# Fitting a helical minibinder to a surface of mixed chemistry

A protein surface on which apolar side chains lie among charged ones poses a double problem. A binder gains by shielding the apolar groups from water, but in doing so it also strips water from nearby charges, which then need partners. Our target, a carboxypeptidase regulatory-like domain-containing protein from Natrialbaceae, presents such a site, built mostly from β-strands.

Target sequence: MQIERSLVLEISRHEVPVGRPITVRVRDKGNNPIEGALVEAGSKRKQTDGRGRCEIAFRSPGFWKLVATKSPTERVRYRSASTLVRAIPRSTTDRRPRRVGPPTR

Starting minibinder, 91 residues: SNNLSPAEDKRRMRTLVPRAGAWLRSQLSKDGKGLSEDERELVRVVFEFFFTVARNRGVSHEDIIAIVRKQAEAMGDPELLEILDEFVAAQ

Modelled complex:
């Protein structure tokens, strides 16, 4: 029987200009960093480092869902976590007509 | 030092919500036919964004409901309030 541990997904900013990276942190509820978690945002995929961190930047404006997962072991399965980030156009010429990334479904 | 206090987080929500609400308003049709299903989904995504940010910053559930409701009322479209009520009930 596997023990379930919930992931917690933290980000440095919820609104960010296109091109500016955000720091993503994945931890458990006990505040332990989770290394090797997969963070997905549209077609982008990043793995967290030994401090539970990675960086993501967005190339297009819109609302982006970030999902953190981690492969189960024999003893532990991980409940995924998600959040939303708004990528803001840098100028009026970058008007937000386009919704980028997969729909949340 | 860069982490905001709960009061500052609430103030930032009071700024974020009207700004993104104004953007949302610019994306909705004004033809008087009500919101299309695509437009209703966009409204839900924006509401989900507001509640997600509020949760991550420790703003209470009641506080974010009040902030978002005030914005929806200011926008003057009763369908927005309907969607908000449905969204809140599903939380």
């Amino acid at each position: 029987m596997q023990i379930e541990r919930s992931l917690v997904l933290e980000i440095s900013r919820h609104e960010v200009p296109v091109g500016r990276p955000i720091t993503v942190r994945v931890r458990d509820k006990g505040n332990n960093p989770i290394e090797g978690a997969l963070v997905e945002a549209g077609s982008k995929r990043k793995q967290t480092d030994g401090r539970g961190r990675c960086e993501i930047a967005f190339r297009s404006p819109g609302f982006w869902k970030l999902v953190a997962t981690k492969s189960p072991t024999e003893r532990v399965r991980y409940r995924s976590a998600s959040t939303l980030v708004r990528a803001i156009p840098r100028s009026t010429t970058d008007r937000r007509p386009r919704r980028v990334g997969p729909p949340t479904r | 030092s860069n982490n905001l206090s709960p009061a500052e987080d609430k103030r930032r929500m009071r700024t974020l919500v009207p700004r993104a609400g104004a953007w949302l308003r610019s994306q909705l049709s004004k033809d008087g036919k009500g919101l299309s299903e695509d437009e209703r989904e966009l409204v839900r995504v924006v509401f989900e964004f507001f509640f997600t940010v509020a949760r991550n910053r420790g703003v209470s559930h009641e506080d974010i409901i009040a902030i978002v409701r005030k914005q929806a009322e200011a926008m003057g479209d009763p369908e927005l309030l309907e969607i908000l009520d449905e969204f809140v009930a599903a939380q």

All structures and effects on binding described here are computed predictions, not laboratory measurements.

In the starting model, the binder's first helix sets Leu16 and Arg19 against target Glu15, and Trp23 against target Phe63. Its second helix meets the target from Val45 to Asn56, with Phe49 making the broadest contact. Each step introduces mutations into the reference, meaning the best design so far. Target residues are always labelled as such, and all others belong to the binder.

## Step 1: Glutamine in place of Asp9, serine in place of Arg19

As far as binding the target goes, these mutations are predicted to be neutral. Position 9 makes no lasting contact in either form. Arg19 gives up its salt bridge to target Glu15, and the serine instead hydrogen-bonds to target Arg86, so one polar interaction may offset the other. The starting design remains the reference.

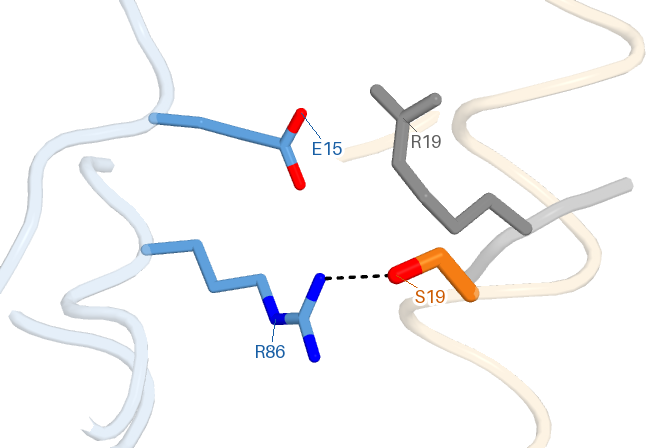
Serine (orange) in place of Arg19 (gray), with target Glu15 and Arg86 in blue. Dashes in these pictures mark polar contacts in a single prediction; the description keeps to bonds found in a majority of the models.

## Step 2: Lysine in place of Leu16, serine in place of Phe49, valine in place of Asn56

This variant shows poorer predicted binding. In the reference, Leu16 touches target Glu15, Asn56 hydrogen-bonds to target Thr83, and Phe49 lies against target His14, Phe63, Leu84, Val85 and Arg86. The variant cannot be placed reliably on the target. Losing the large ring is a plausible cause, though the other mutations may contribute.

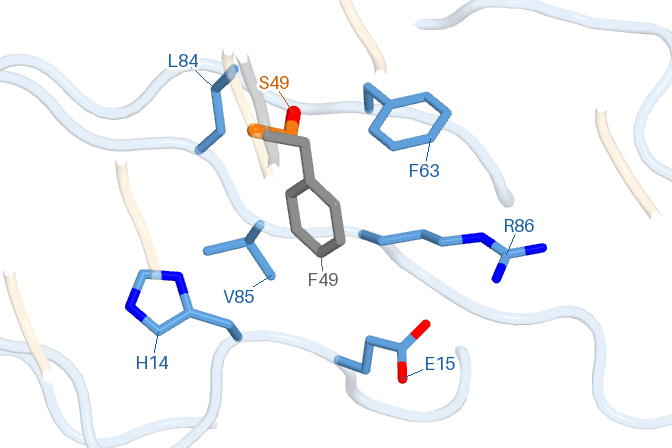
Serine in place of Phe49, overlaid on the reference pose near target His14, Phe63 and Leu84.

## Step 3: Valine in place of Trp23, leucine in place of Val46

If tested, this pair is expected to come out behind the reference. Both original residues rest on target Phe63, and without them no dependable complex emerges. Valine has much less reach than tryptophan, and a slightly longer side chain at position 46 apparently does not compensate.

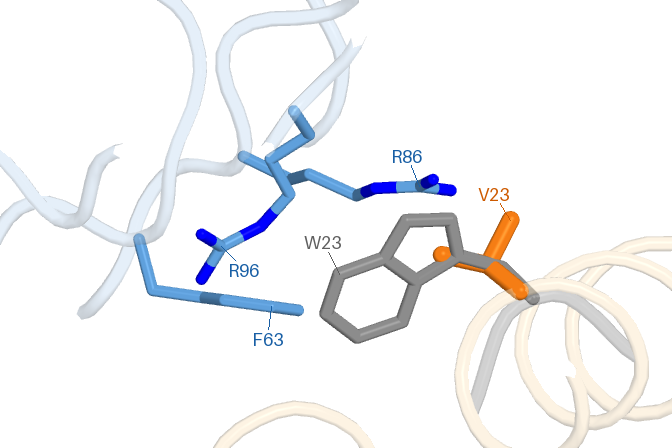
Valine in place of Trp23, overlaid on the reference pose near target Phe63 and Arg86.

## Step 4: Arginine in place of Phe49, serine in place of Asn56

Predicted binding after these mutations is tentatively reduced. Phe49 covers apolar surface and Asn56 reaches target His14 and Thr83, but where their replacements sit is uncertain. Arginine would bring a positive charge onto that apolar surface, close to target Arg86, which is probably costly.

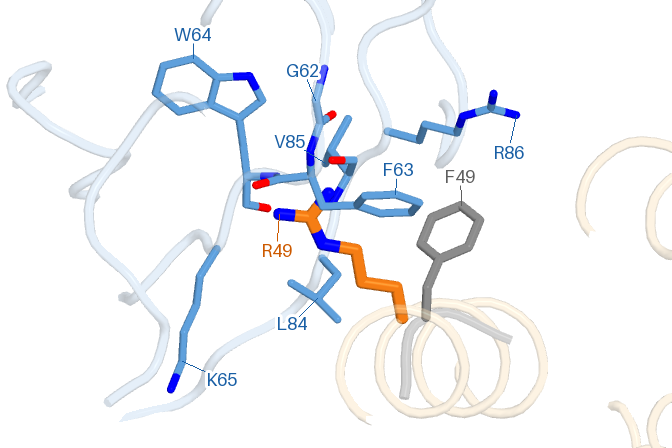
Arginine in place of Phe49, overlaid on the reference pose near target Phe63, Leu84 and Arg86.

## Step 5: Glutamate in place of Trp23, valine in place of Leu42

If these mutations were made, binding would be expected to suffer. Leu42 has no consistent contact in the reference, whereas Trp23 meets target Phe63. The variant's placement is unresolved, but a strongly hydrated carboxylate seems a poor substitute for an indole beside an aromatic ring.

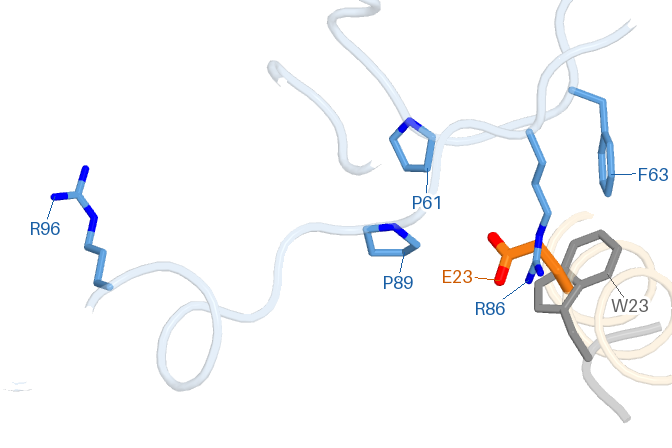
Glutamate in place of Trp23, with target Pro61, Phe63 and Arg86.

## Step 6: Glutamine in place of both Trp23 and Phe49

For target binding, this pair is predicted to be detrimental. Both aromatic partners of target Phe63 disappear, and the binder finds no convincing orientation. Glutamine has reasonable length, but its flexible, polar side chain probably cannot stand in for a broad, flat ring.

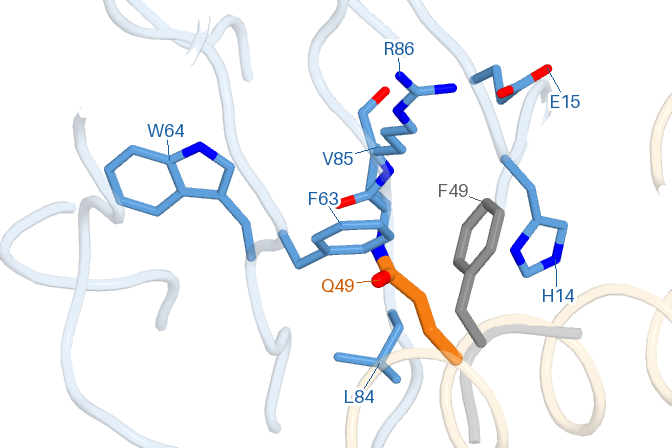
Glutamine in place of Phe49, overlaid on the reference pose near target His14, Phe63 and Leu84.

## Step 7: Glutamate in place of Asp38, leucine in place of Asn56, alanine in place of Lys70

The variant shows weaker computed binding. Of the original residues, only Asn56 steadily engages the target, and a leucine side chain cannot hydrogen-bond to target Thr83. That may matter in the starting pose, but without a trustworthy structure for the variant, indirect effects from positions 38 and 70 remain possible.

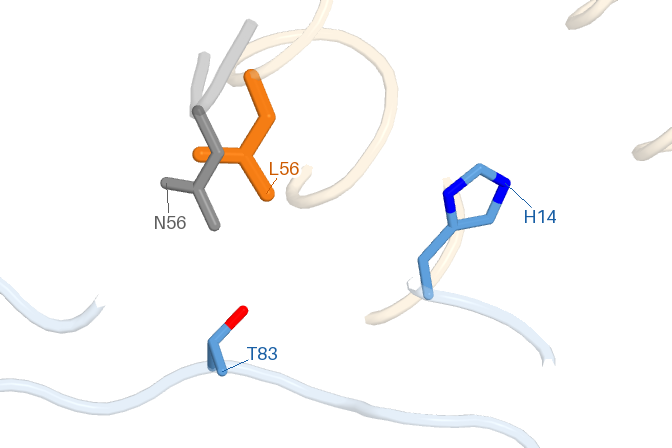
Leucine in place of Asn56, with target His14 and Thr83.

## Step 8: Glutamate in place of both Arg19 and Asn56

If tested, this variant is predicted to come out far ahead of the reference. Where Arg19 pairs with target Glu15, Glu19 forms a salt bridge with target Arg86 and lies against target Phe63. Glu56 only grazes target His14, and the hydrogen bond to target Thr83 is gone.

The binder also shifts. Leu16 leaves target Glu15 for target Phe63 and Arg86, and Ala20 reaches target Phe63 as Val45 and Val46 withdraw from it. The charge reversal at position 19 plausibly favors this arrangement, although the two mutations are not separated here. Both are carried forward in the new reference.

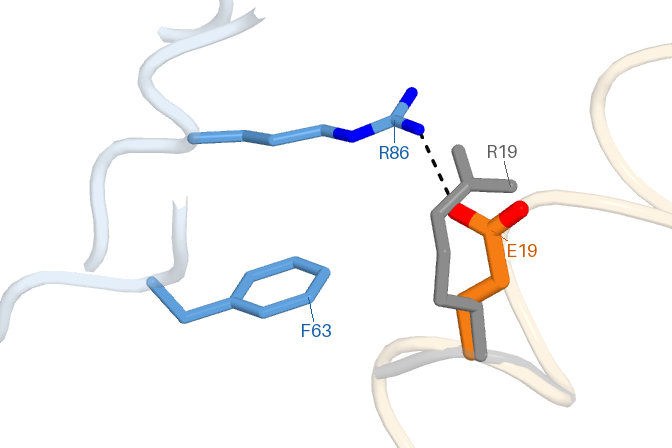
Glutamate in place of Arg19, with target Phe63 and Arg86 and the old binder overlaid on the new pose.

## Step 9: Asparagine in place of Glu56, leucine in place of Arg57

Binding after these mutations is, as a tentative prediction, greatly reduced. In the reference, Arg57 forms a salt bridge with target Glu15, while Glu56 is marginal. Neither replacement keeps hold of the target. Arg12 pairs with target Glu15 instead, apparently without making up the loss.

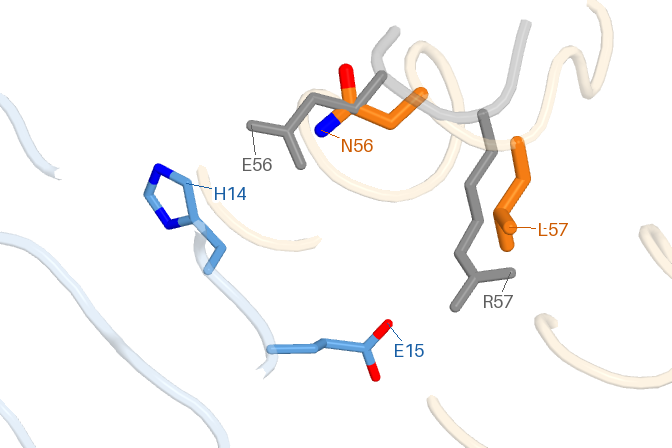
Leucine in place of Arg57 and asparagine in place of Glu56, with target His14 and Glu15.

## Step 10: Tyrosine in place of Trp23, serine in place of Phe49, valine in place of His61

Were these mutations made, binding would be expected to suffer severely. Trp23 and Phe49 both cover target Phe63 and Leu84 in the reference, while His61, in the third helix, has no regular contact. The variant yields no reliable complex. As in step 2, serine at position 49 is a likely culprit because it removes so much apolar surface.

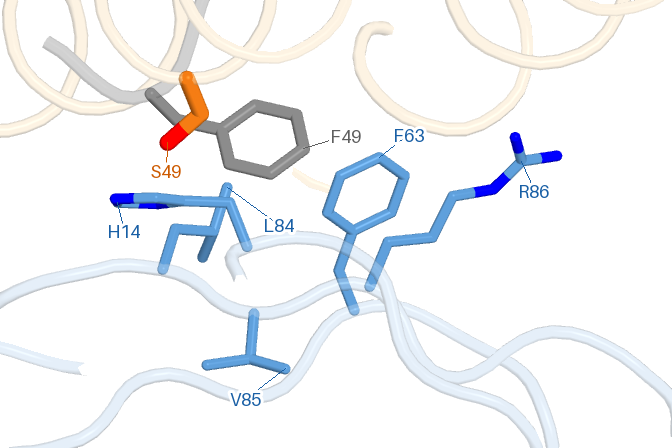
Serine in place of Phe49, with target His14, Phe63, Leu84 and Arg86.

## Step 11: Glutamine in place of Thr52, leucine in place of Glu56, asparagine in place of Arg57

As far as modelled binding goes, this set is strongly detrimental. Gln52 keeps the threonine's contact with target His14 and adds a hydrogen bond, but positions 56 and 57 disengage. The pose shifts, parting Val45 from target Leu84, Phe49 from target Arg86, and Val53 from target Glu15. Arg12 again takes over the salt bridge from Arg57, yet the losses seem to outweigh the gains.

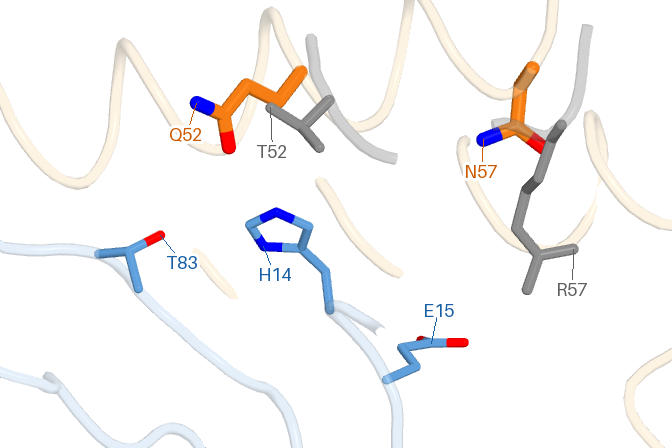
Glutamine in place of Thr52 and asparagine in place of Arg57, with target His14, Glu15 and Thr83.

## Step 12: Glycine in place of Lys30, isoleucine in place of both Val45 and Val46

This variant shows much poorer predicted binding. Ile45 retains the valine's contacts with target Ser82 and Thr83 but loses target Leu84, which position 46 still just brushes. Loop position 30 has no steady contact before or after. These small differences do not explain so large a decline.

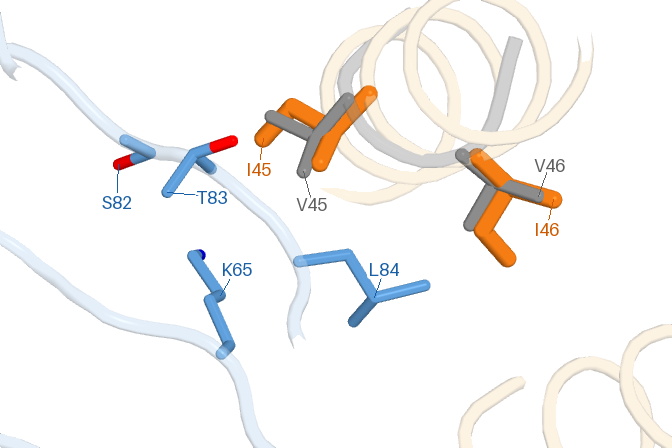
Isoleucine in place of Val45 and Val46, with target Lys65, Ser82, Thr83 and Leu84.

## Step 13: Lysine in place of Leu16, leucine in place of Glu19, isoleucine in place of Val53

In a test, this variant is expected to fall far behind the reference. Leu16 and Glu19 both meet target Phe63 and Arg86, and Val53 touches target Glu15. The new pose is uncertain, but removing the acidic partner of target Arg86 while adding a positive charge nearby is probably unfavorable.

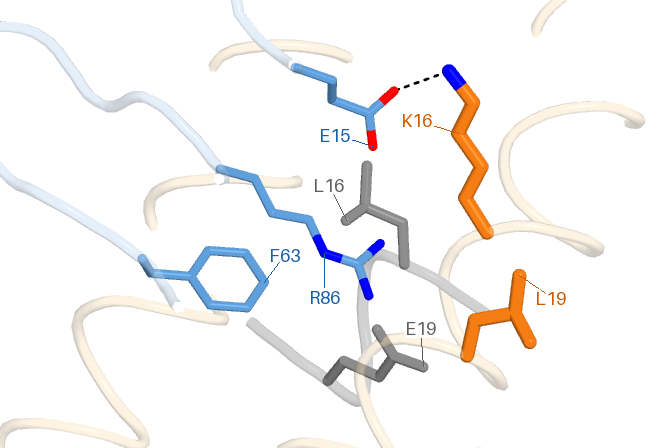
Lysine in place of Leu16 and leucine in place of Glu19, with target Glu15, Phe63 and Arg86.

## Step 14: Asparagine in place of Glu19, leucine in place of Phe49, methionine in place of Val53

The tentative prediction after these mutations is sharply reduced binding. No well-defined complex is available to explain it. Asparagine cannot keep the salt bridge to target Arg86, leucine lacks the flat face of Phe49, and methionine needs more room than valine beside target Glu15. Any of these could contribute.

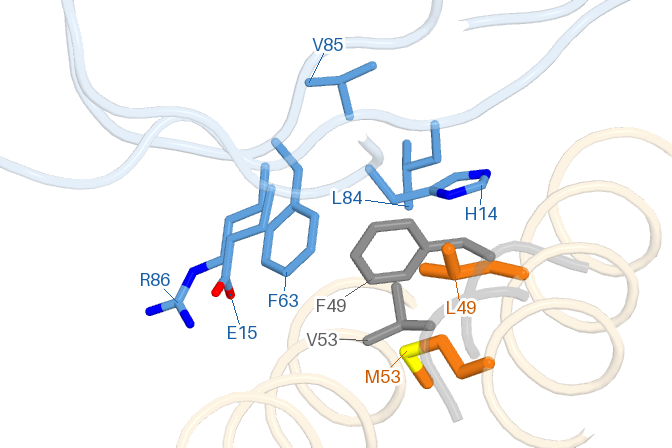
Leucine in place of Phe49 and methionine in place of Val53, with target His14, Glu15, Phe63 and Leu84.

## Step 15: Arginine in place of Glu19, asparagine in place of Val46

If this pair were introduced, the prediction is that binding would be badly compromised. The binder's position becomes uncertain. Arginine, tolerated in the starting pose, would here face target Arg86 with a like charge instead of forming a salt bridge. Val46 only skims target Leu84, but a polar replacement could also disturb the binder's own packing.

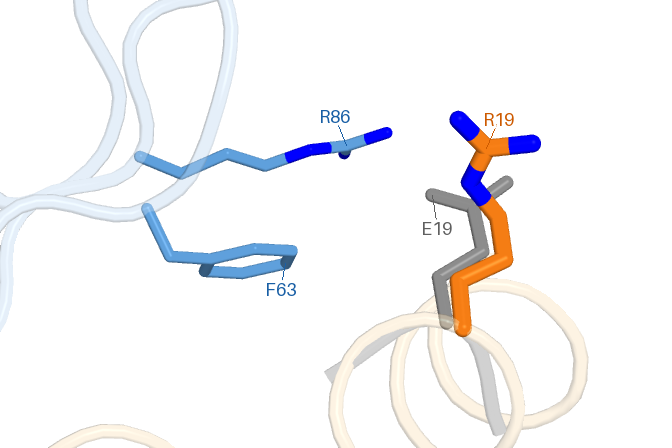
Arginine in place of Glu19, overlaid on the reference pose near target Phe63 and Arg86.

## Step 16: Phenylalanine in place of Leu16, leucine in place of Val53, methionine in place of Arg57

For computed binding, these mutations are highly detrimental. Position 16 keeps target Arg86 but loses target Phe63, position 53 moves from target Glu15 to target His14, and Phe49 separates from target Arg86. Uncharged Met57 cannot pair with target Glu15. Steps 9 and 11 also remove Arg57, which suggests that its salt bridge matters, although none of these variants isolates it.

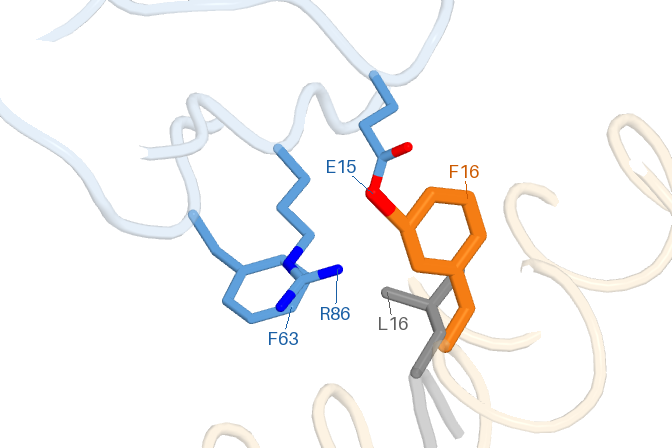
Phenylalanine in place of Leu16, with target Glu15, Phe63 and Arg86.

## Step 17: Lysine in place of Pro18, valine in place of both Thr52 and His61

This variant shows better predicted binding. Val52 rests on target His14 as the threonine does, with a methyl group replacing the hydroxyl. Positions 18 and 61 make no persistent contact either way, and Glu56 now lies near the like charge of target Glu15.

The contacts offer no clear explanation. A more apolar position 52 may pack better, and removing proline may steady the first helix by restoring a backbone hydrogen-bond donor. All three mutations pass into the new reference.

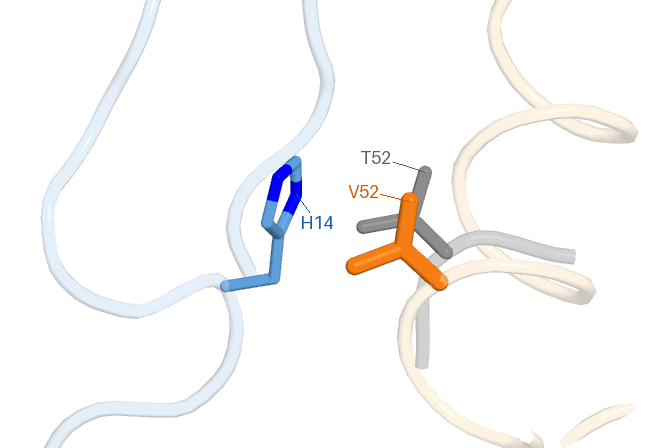
Valine in place of Thr52, with target His14.

## Step 18: Tyrosine in place of Trp23, leucine in place of Glu56

If tested, this pair is expected to come out about level with the reference. Tyrosine preserves the tryptophan's contacts with target Phe63 and Leu84, suggesting that another aromatic ring can serve. Leu56 removes the like charge near target Glu15 but makes no stable contact of its own. Neither mutation is kept.

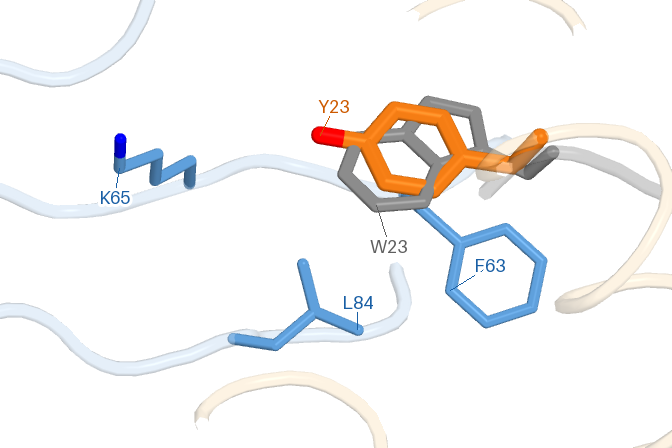
Tyrosine in place of Trp23, with target Phe63, Lys65 and Leu84.

## The resulting design

The best design is the reference from step 17, predicted to bind far better than the start. It carries lysine in place of Pro18, glutamate in place of Arg19 and Asn56, and valine in place of Thr52 and His61. Its interface is modelled with confidence.

Final sequence: SNNLSPAEDKRRMRTLVKEAGAWLRSQLSKDGKGLSEDERELVRVVFEFFFVVARERGVSVEDIIAIVRKQAEAMGDPELLEILDEFVAAQ

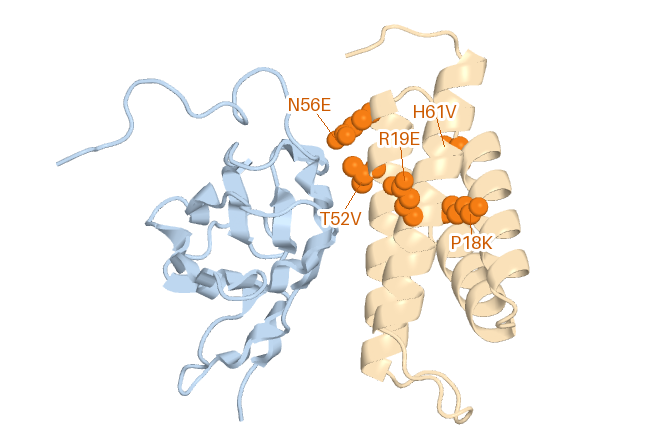
The final complex, with the target in pale blue, the binder in pale orange and side chains that differ from the start as orange spheres.

## What this target wants from a binder

The predictions favor an aromatic center over target Phe63 and Leu84, supplied by phenylalanine at binder position 49 and tryptophan or tyrosine at 23. Aliphatic residues surround it: Leu16 and Ala20 on target Phe63, Leu42 on target Lys65, Val45 along target Ser82 to Leu84, Val52 on target His14, and Val53 on target Glu15.

They also favor complementary charges beside this center, with Glu19 facing target Arg86 and Arg57 facing target Glu15. Position 56 appears more forgiving in the final pose, and a first helix without Pro18 may help.

The changes to avoid are those seen in variants with weaker predicted binding: nonaromatic residues at 23 or 49, loss of either salt bridge in the final pose, lysine at 16, and extra bulk at 16, 45, 46 or 53. Because the mutations come in groups, each preference is an inference, but together they point to a closely fitted apolar patch flanked by matched charges.